The target is a SLAP domain-containing protein from Bacillaceae: MQQLQFEASWQKSLSAKDRDLIETIFNETRYSGDFPVVFSSIREAINYKKDLLITVLVHNFSSSPLTFENIRLVYLNGQDVLADYTFTLPALIIPPYTSMPWTLIFPEGSYTAATSPLKGRLEIHD

The starting binder is a nanobody, numbered sequentially along its chain: QVQLQESGGGLVQAGGSLRLSCAASGTTFSGNDVGWYRQAPGKERELVAGILVFTYKEYADSVKGRFTISRDNAKNTVYLQMNSLKPEDTAVYYCAVDVTGTYRRPDDYDYWGQGTQVTVSS

The predicted pose of the binder on its target:
Amino acid sequence: MQQLQFEASWQKSLSAKDRDLIETIFNETRYSGDFPVVFSSIREAINYKKDLLITVLVHNFSSSPLTFENIRLVYLNGQDVLADYTFTLPALIIPPYTSMPWTLIFPEGSYTAATSPLKGRLEIHD
Amino acid sequence: QVQLQESGGGLVQAGGSLRLSCAASGTTFSGNDVGWYRQAPGKERELVAGILVFTYKEYADSVKGRFTISRDNAKNTVYLQMNSLKPEDTAVYYCAVDVTGTYRRPDDYDYWGQGTQVTVSS
């Protein structure tokens, strides 16, 4: 049975209302299709240093822990690549059959400056 | 109908502390990106601190380590704790909230408060 967990810093930072929102998204997206790792979009922003912040629910539908070392993530709108960056995230370790929220930071230069908000999807490539 | 009201400004000696509050009506701070900005006479408005995408906190380099942004969802209030104040922190301080919840650029907040004056004497 897929479980929702929060990394310790998220536990400290989330309000009850924000946790309920993430739980709602989890309940809508907790069922695996064909892929062992899936990302469900929650929110995005541009920070003060012009980095693109993408908050997703990371689903590990596999029987093995999921870690991120040199993992290329691509943010897409249809066939259009909006962002492309290789991540090493030592703090993110996702147990088997577990979903966790996480904010991915695409530095300035790794994404196309959009003039309007777009709902993209995040995928592992290569 | 969204209104933001800052309070807690005033005159303080250098090295002192102030806590600014921003109360909201017509919207909530929970689930929304929030920020504190300031504007000194003759200067452009600049970021002081923000809370983005639920948990991500950011601070201007000039205040990092001295200022802390926080949110009290039960009171629908955002705070800016300002410690070790310097004369260059003198400005009108504004809170802001972004309720659209989509792609956001710096300074692209939907609603702004009227501001509260902070004056730091040497």
């Amino acid at each position: 049975m897929q479980q929702l967990q929060f990394e310790a810093s998220w536990q400290k930072s989330l309000s009850a209302k924000d946790r309920d929102l993430i739980e709602t998204i989890f309940n809508e997206t907790r069922y695996s299709g064909d892929f062992p790792v899936v990302f469900s979009s929650i929110r995005e922003a541009i920070n003060y240093k012009k980095d693109l912040l993408i908050t997703v629910l990371v689903h590990n539908f596999s029987s093995s822990p999921l870690t991120f070392e040199n993992i290329r993530l691509v943010y897409l709108n249809g066939q259009d690549v909006l962002a492309d960056y290789t991540f090493t995230l030592p703090a993110l370790i996702i147990p088997p059959y577990t979903s966790m929220p996480w904010t991915l930071i695409f530095p300035e230069g790794s994404y196309t400056a959009a003039t309007s908000p777009l709902k993209g999807r995040l995928e592992i490539h290569d | 109908q969204v209104q933001l009201q800052e309070s807690g400004g005033g005159l303080v000696q250098a090295g002192g502390s102030l806590r600014l509050s921003c109360a909201a009506s017509g919207t909530t701070f929970s689930g929304n990106d929030v920020g504190w900005y300031r504007q000194a006479p003759g200067k452009e408005r600049e970021l002081v601190a923000g809370i983005l995408v639920f948990t991500y906190k950011e601070y201007a380099d000039s205040v990092k380590g001295r200022f802390t942004i926080s949110r009290d969802n039960a009171k629908n209030t955002v705070y800016l704790q300002m410690n070790s104040l310097k004369p260059e922190d003198t400005a009108v301080y504004y809170c802001a909230v972004d309720v659209t919840g989509t792609y956001r650029r710096p300074d692209d907040y939907d609603y702004w408060g009227q501001g509260t004056q902070v004056t730091v004497s040497s």

All structures and outcomes here are predicted by computation; none has been measured.

## Mutant 1

Problem: Which way does predicted affinity move with L52Y, Y59D and R104P?

Solution: Essentially nowhere, so the start remains the running best. In CDR2, Tyr52 keeps leucine's contacts and hydrogen-bonds to the target's Tyr48 backbone, while Asp59 gains a backbone bond to target Lys49. In CDR3, Pro104 retains the backbone bond to target Ile46. Binder Tyr56 loses target Asn47, perhaps offsetting the gains.

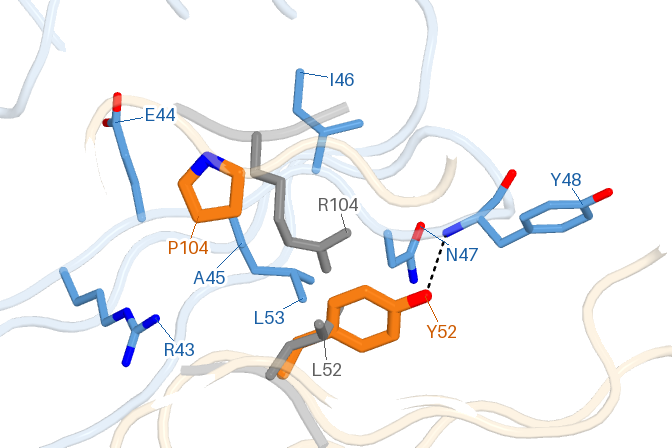
L52Y and R104P beside target Ile46, Asn47 and Tyr48, with old side chains gray, new ones orange and target residues blue. Only one of the repeated predictions is pictured each time, with dashes for its possible hydrogen bonds; some don't hold up in repeat predictions, and the text doesn't count them.

## Mutant 2

Problem: Do G31N and V53T give better predicted affinity than the running best has?

Solution: No, about equal, and neither is kept. In CDR1, Asn31 preserves glycine's backbone bonds to target Asp18 and Arg43. In CDR2, Thr53 gives up target Glu44 and Ala45 but hydrogen-bonds to target Thr55. Threonine is shaped like valine, which may explain the tolerance.

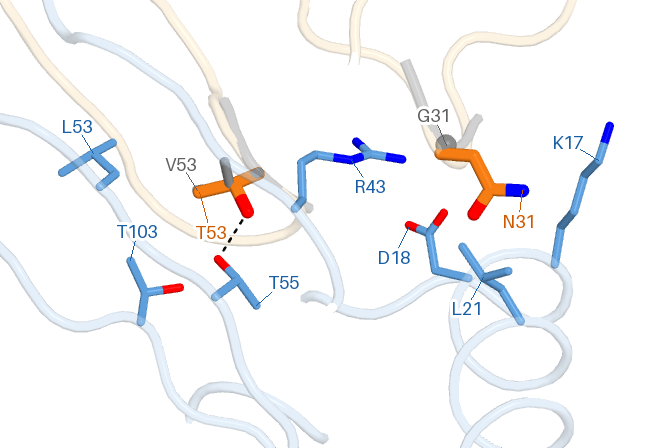
V53T and G31N near target Asp18, Arg43, Leu53 and Thr55.

## Mutant 3

Problem: Does F54M bring about stronger predicted binding?

Solution: Yes, and this becomes the running best. Binder Phe54 sits in a largely hydrophobic pocket formed by the target's Trp10, Leu14, Asp18, Leu21, Ile42, Arg43 and Thr55. Methionine gives up Thr55 but reaches Ile22, suggesting that a flexible chain fits better than a rigid ring. Nearby hydrogen bonds also shift: the binder's Val53 backbone now bonds to target Thr55, and its Glu58 replaces Tyr56 as the partner of target Asn47.

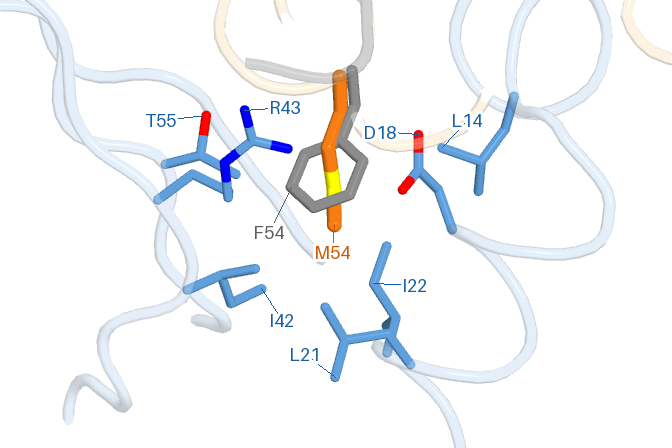
F54M among target Leu14, Leu21, Ile22 and Ile42.

## Mutant 4

Problem: In which direction does R105F shift the modelled affinity?

Solution: It stays about level, so the substitution is dropped. Arg105 in CDR3 only grazes target Ile46, whereas phenylalanine rests against both Ile46 and Thr115. Extra contact at this edge seems to count for little.

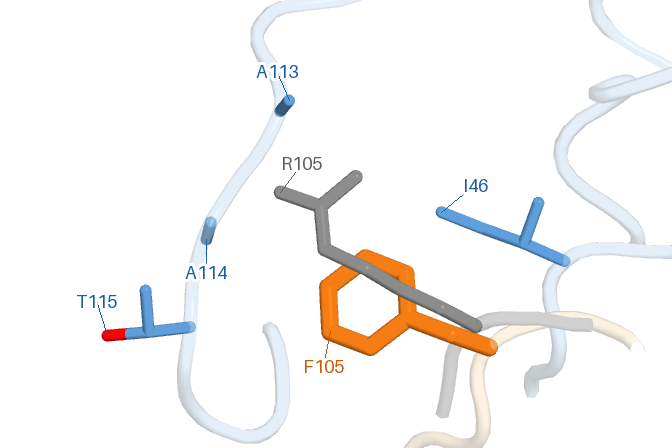
R105F beside target Ile46 and Thr115.

## Mutant 5

Problem: Are V53P and Y103P expected to improve on the running best's affinity?

Solution: No, predicted affinity is far poorer, and both are discarded. Pro53 loses target Glu44 and Leu53 and, lacking an amide hydrogen, cannot donate a backbone bond to target Thr55. In CDR3, Pro103 trades tyrosine's contacts with target Ile46 and Ser116 for Glu44. CDR1 also loses hydrogen bonds. Either proline could be responsible.

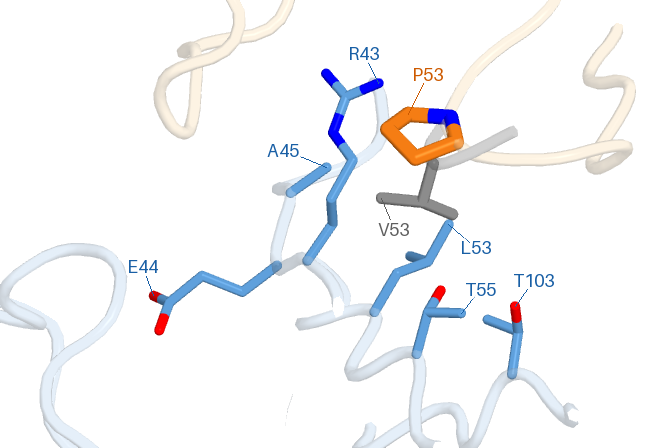
V53P near target Arg43, Ala45, Leu53 and Thr55.

## Mutant 6

Problem: Does Y56L strengthen binding in the model?

Solution: No, predicted binding weakens sharply, so tyrosine stays. Its ring in CDR2 spans the target's strand residues Leu53 and Ile105, while leucine reaches only Leu53. The binder's Arg104 also loses its backbone bond to target Ile46. This patch appears to need reach as well as hydrophobicity.

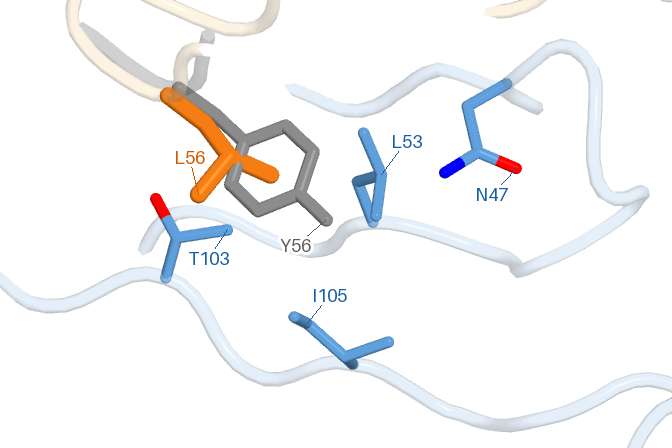
Y56L beside target Leu53 and Ile105.

## Mutant 7

Problem: Where does E58S take the predicted affinity?

Solution: Steeply downward, so glutamate stays. Glu58 in CDR2 hydrogen-bonds to target Asn47 and lies against both that residue and Tyr48. Serine is polar too, but hardly meets either, probably because it is too short.

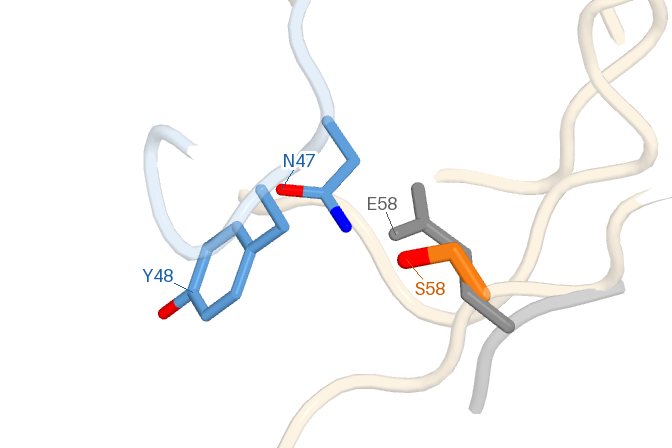
E58S beside target Asn47 and Tyr48.

## Mutant 8

Problem: Do V53Y, Y56W and T102V yield better computed affinity than the running best has?

Solution: No, far poorer, and none is kept. The mutant has no reliable predicted placement, so its contacts cannot be read. CDR3's Thr102 only brushed the target, but binder Val53 and Tyr56 both lay against target Leu53. Enlarging both may crowd that surface.

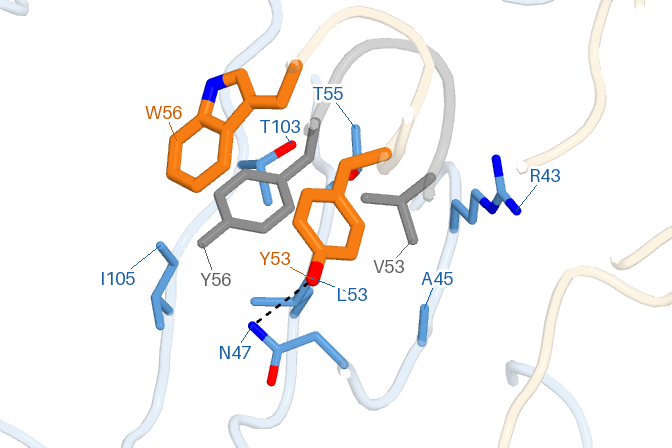
V53Y and Y56W near target Ala45, Leu53 and Ile105.

## Mutant 9

Problem: Is stronger binding predicted with M54L, T55L and E58F?

Solution: No, much weaker, and the running best stands. Again the complex is too uncertain to interpret. These CDR2 substitutions put a branched chain in methionine's pocket, enlarge the residue facing target Trp10, and remove the carboxylate that bonded to target Asn47. The last echoes E58S, but blame cannot be assigned.

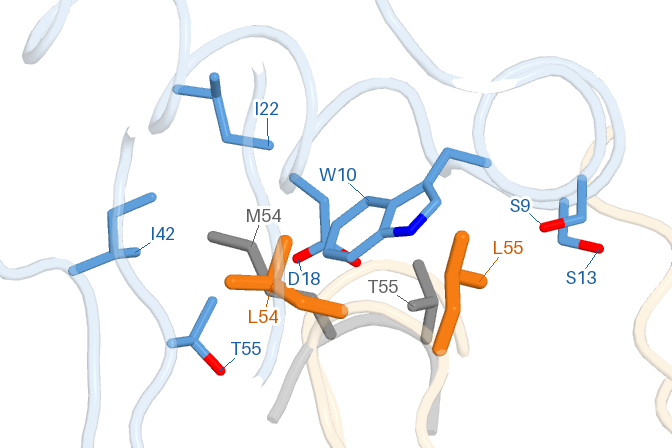
M54L and T55L near target Trp10, Ser13, Ile22 and Ile42.

## Mutant 10

Problem: Which way does modelled affinity go with L52Y and Y103H?

Solution: Upward, giving a new running best. Tyr52, like leucine, contacts target Asn47 and Leu53. His103 takes over from binder Arg104 the backbone pairing with target Ile46, and Arg104 forms a salt bridge with target Glu44. The binder's framework Tyr37 now meets target Tyr48, and its Glu58 bonds to the target's Lys49 backbone. The CDR3 rearrangement may help, although neither substitution is tested alone.

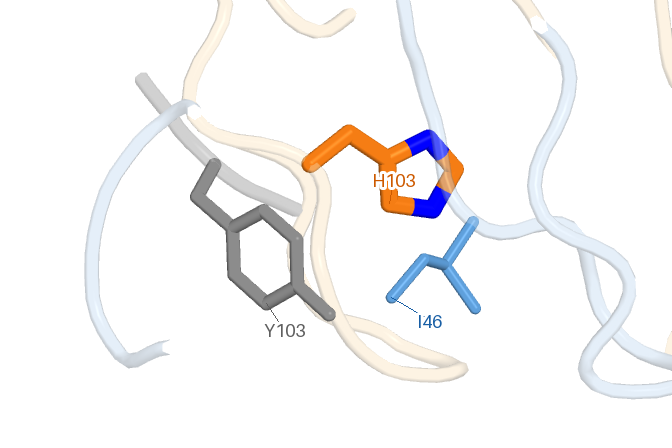
Y103H beside target Ile46, with the old binder laid onto the new pose.

## Mutant 11

Problem: Does T102N offer better predicted affinity than the running best?

Solution: No, about the same, so threonine remains. Asn102 touches the target's loop residue Pro117, where threonine has no lasting contact, but binder Arg104 lets go of that same proline. One contact seems simply to replace another.

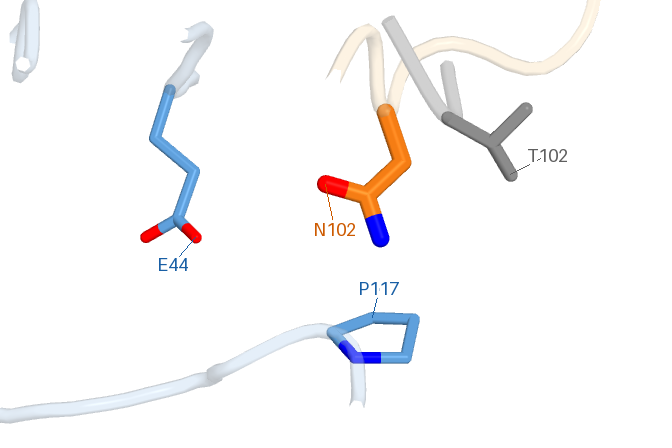
T102N near target Glu44 and Pro117.

## Mutant 12

Problem: Do S30L, Y52K and T55V lead to stronger computed binding?

Solution: No, predicted binding falls greatly, and all are dropped. In CDR1, Leu30 exchanges serine's hydrogen bond to target Ser15 for contact with Lys17. Lys52 leaves target Asn47 and Leu53 for Ala45 and the Ile46 backbone, while binder Glu58 loses its bonds to target Asn47 and Lys49. Val55 preserves threonine's contacts, making it the least likely culprit.

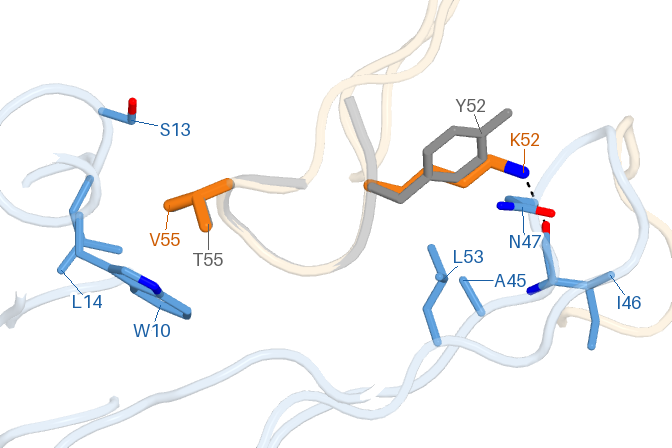
Y52K and T55V near target Trp10, Ile46, Asn47 and Leu53.

## Mutant 13

Problem: How does predicted affinity respond to T55I, V99T and H103M?

Solution: It rises, and all three join the running best. Ile55 meets the target's Trp10, Ser13 and Leu14 as threonine did, but with a greasier side chain that plausibly suits them better. Met103 retains the backbone pairing with target Ile46 and adds contact with Ala45. Position 99 in CDR3 has no persistent contact before or after. The credit cannot be divided.

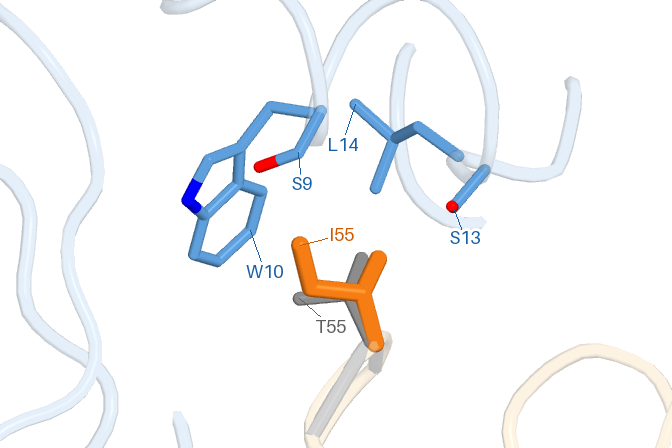
T55I beside target Trp10, Ser13 and Leu14.

## Mutant 14

Problem: Does V53I give the binder better modelled affinity?

Solution: No, far poorer, so valine stays. Isoleucine still touches target Thr55 but loses the backbone bond to it, along with contact with Ala45. CDR1's bonds to target Ser15 and Arg43 also vanish, and a new salt bridge from binder Asp61 to target Lys49 does not compensate. One extra methylene seems enough to push the binder out of position.

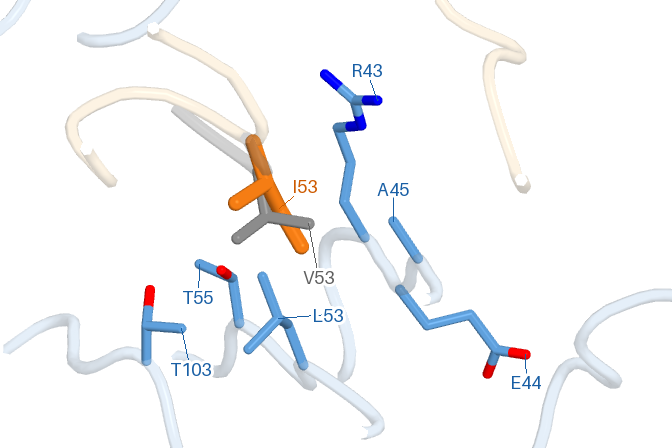
V53I among target Arg43, Ala45, Leu53 and Thr55.

## Mutant 15

Problem: Are Y56E and M103K predicted to strengthen binding?

Solution: No, predicted binding is much weaker, and neither is kept. Glu56 holds target Thr103 but loses Leu53 and Ile105, hydrophobic residues ill suited to a charge. Lys103 still meets target Ala45 and bonds to the Ile46 backbone, though the backbone-to-backbone pairing is gone. Given Y56L, losing the ring is a likely cause, but lysine may contribute.

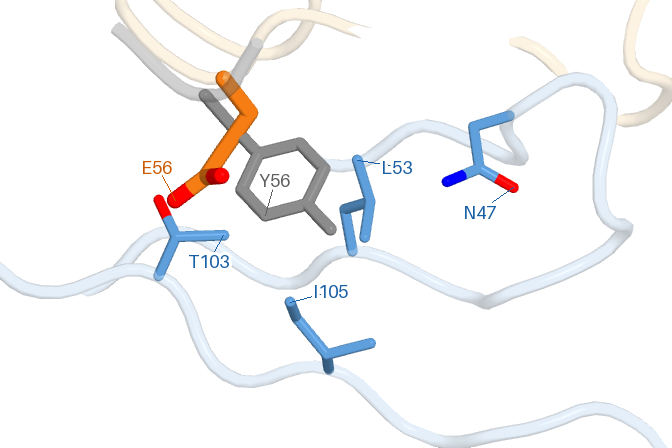
Y56E near target Leu53, Thr103 and Ile105.

## What the target wants

The overall best is mutant 13, which carries L52Y, F54M, T55I, V99T and Y103M relative to the start. It has a confidently modelled interface and far stronger predicted binding than the starting nanobody.

Its sequence is: QVQLQESGGGLVQAGGSLRLSCAASGTTFSGNDVGWYRQAPGKERELVAGIYVMIYKEYADSVKGRFTISRDNAKNTVYLQMNSLKPEDTAVYYCAVDTTGTMRRPDDYDYWGQGTQVTVSS

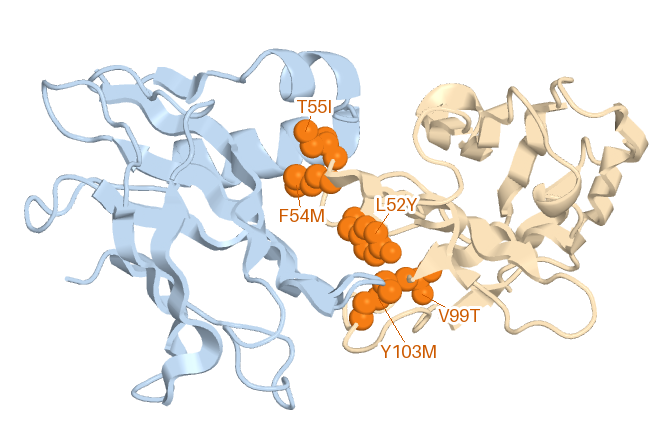
The final complex, with the target pale blue, the binder pale orange and side chains that differ from the start as orange spheres.

The predictions favor an interface carried by CDR2. The binder needs a small, valine-sized residue at 53, a flexible hydrophobic methionine at 54 for the pocket by target Leu21 and Ile22, tyrosine at 56 across target Leu53 and Ile105, and glutamate at 58 to reach target Asn47 and Tyr48.

With less certainty, since they arrive alongside other substitutions, the predictions also favor Tyr52, Ile55 and a residue at 103 whose backbone pairs with target Ile46. Ser30 and Gly31 supply supporting hydrogen bonds from CDR1, while single changes at binder positions 102 and 105 make little difference.

The clearest things to avoid are extra bulk at 53, loss of the ring at 56 and a short side chain at 58. Proline at 53 or 103 and lysine at 52 or 103 are also suspect, though they appear only in combinations.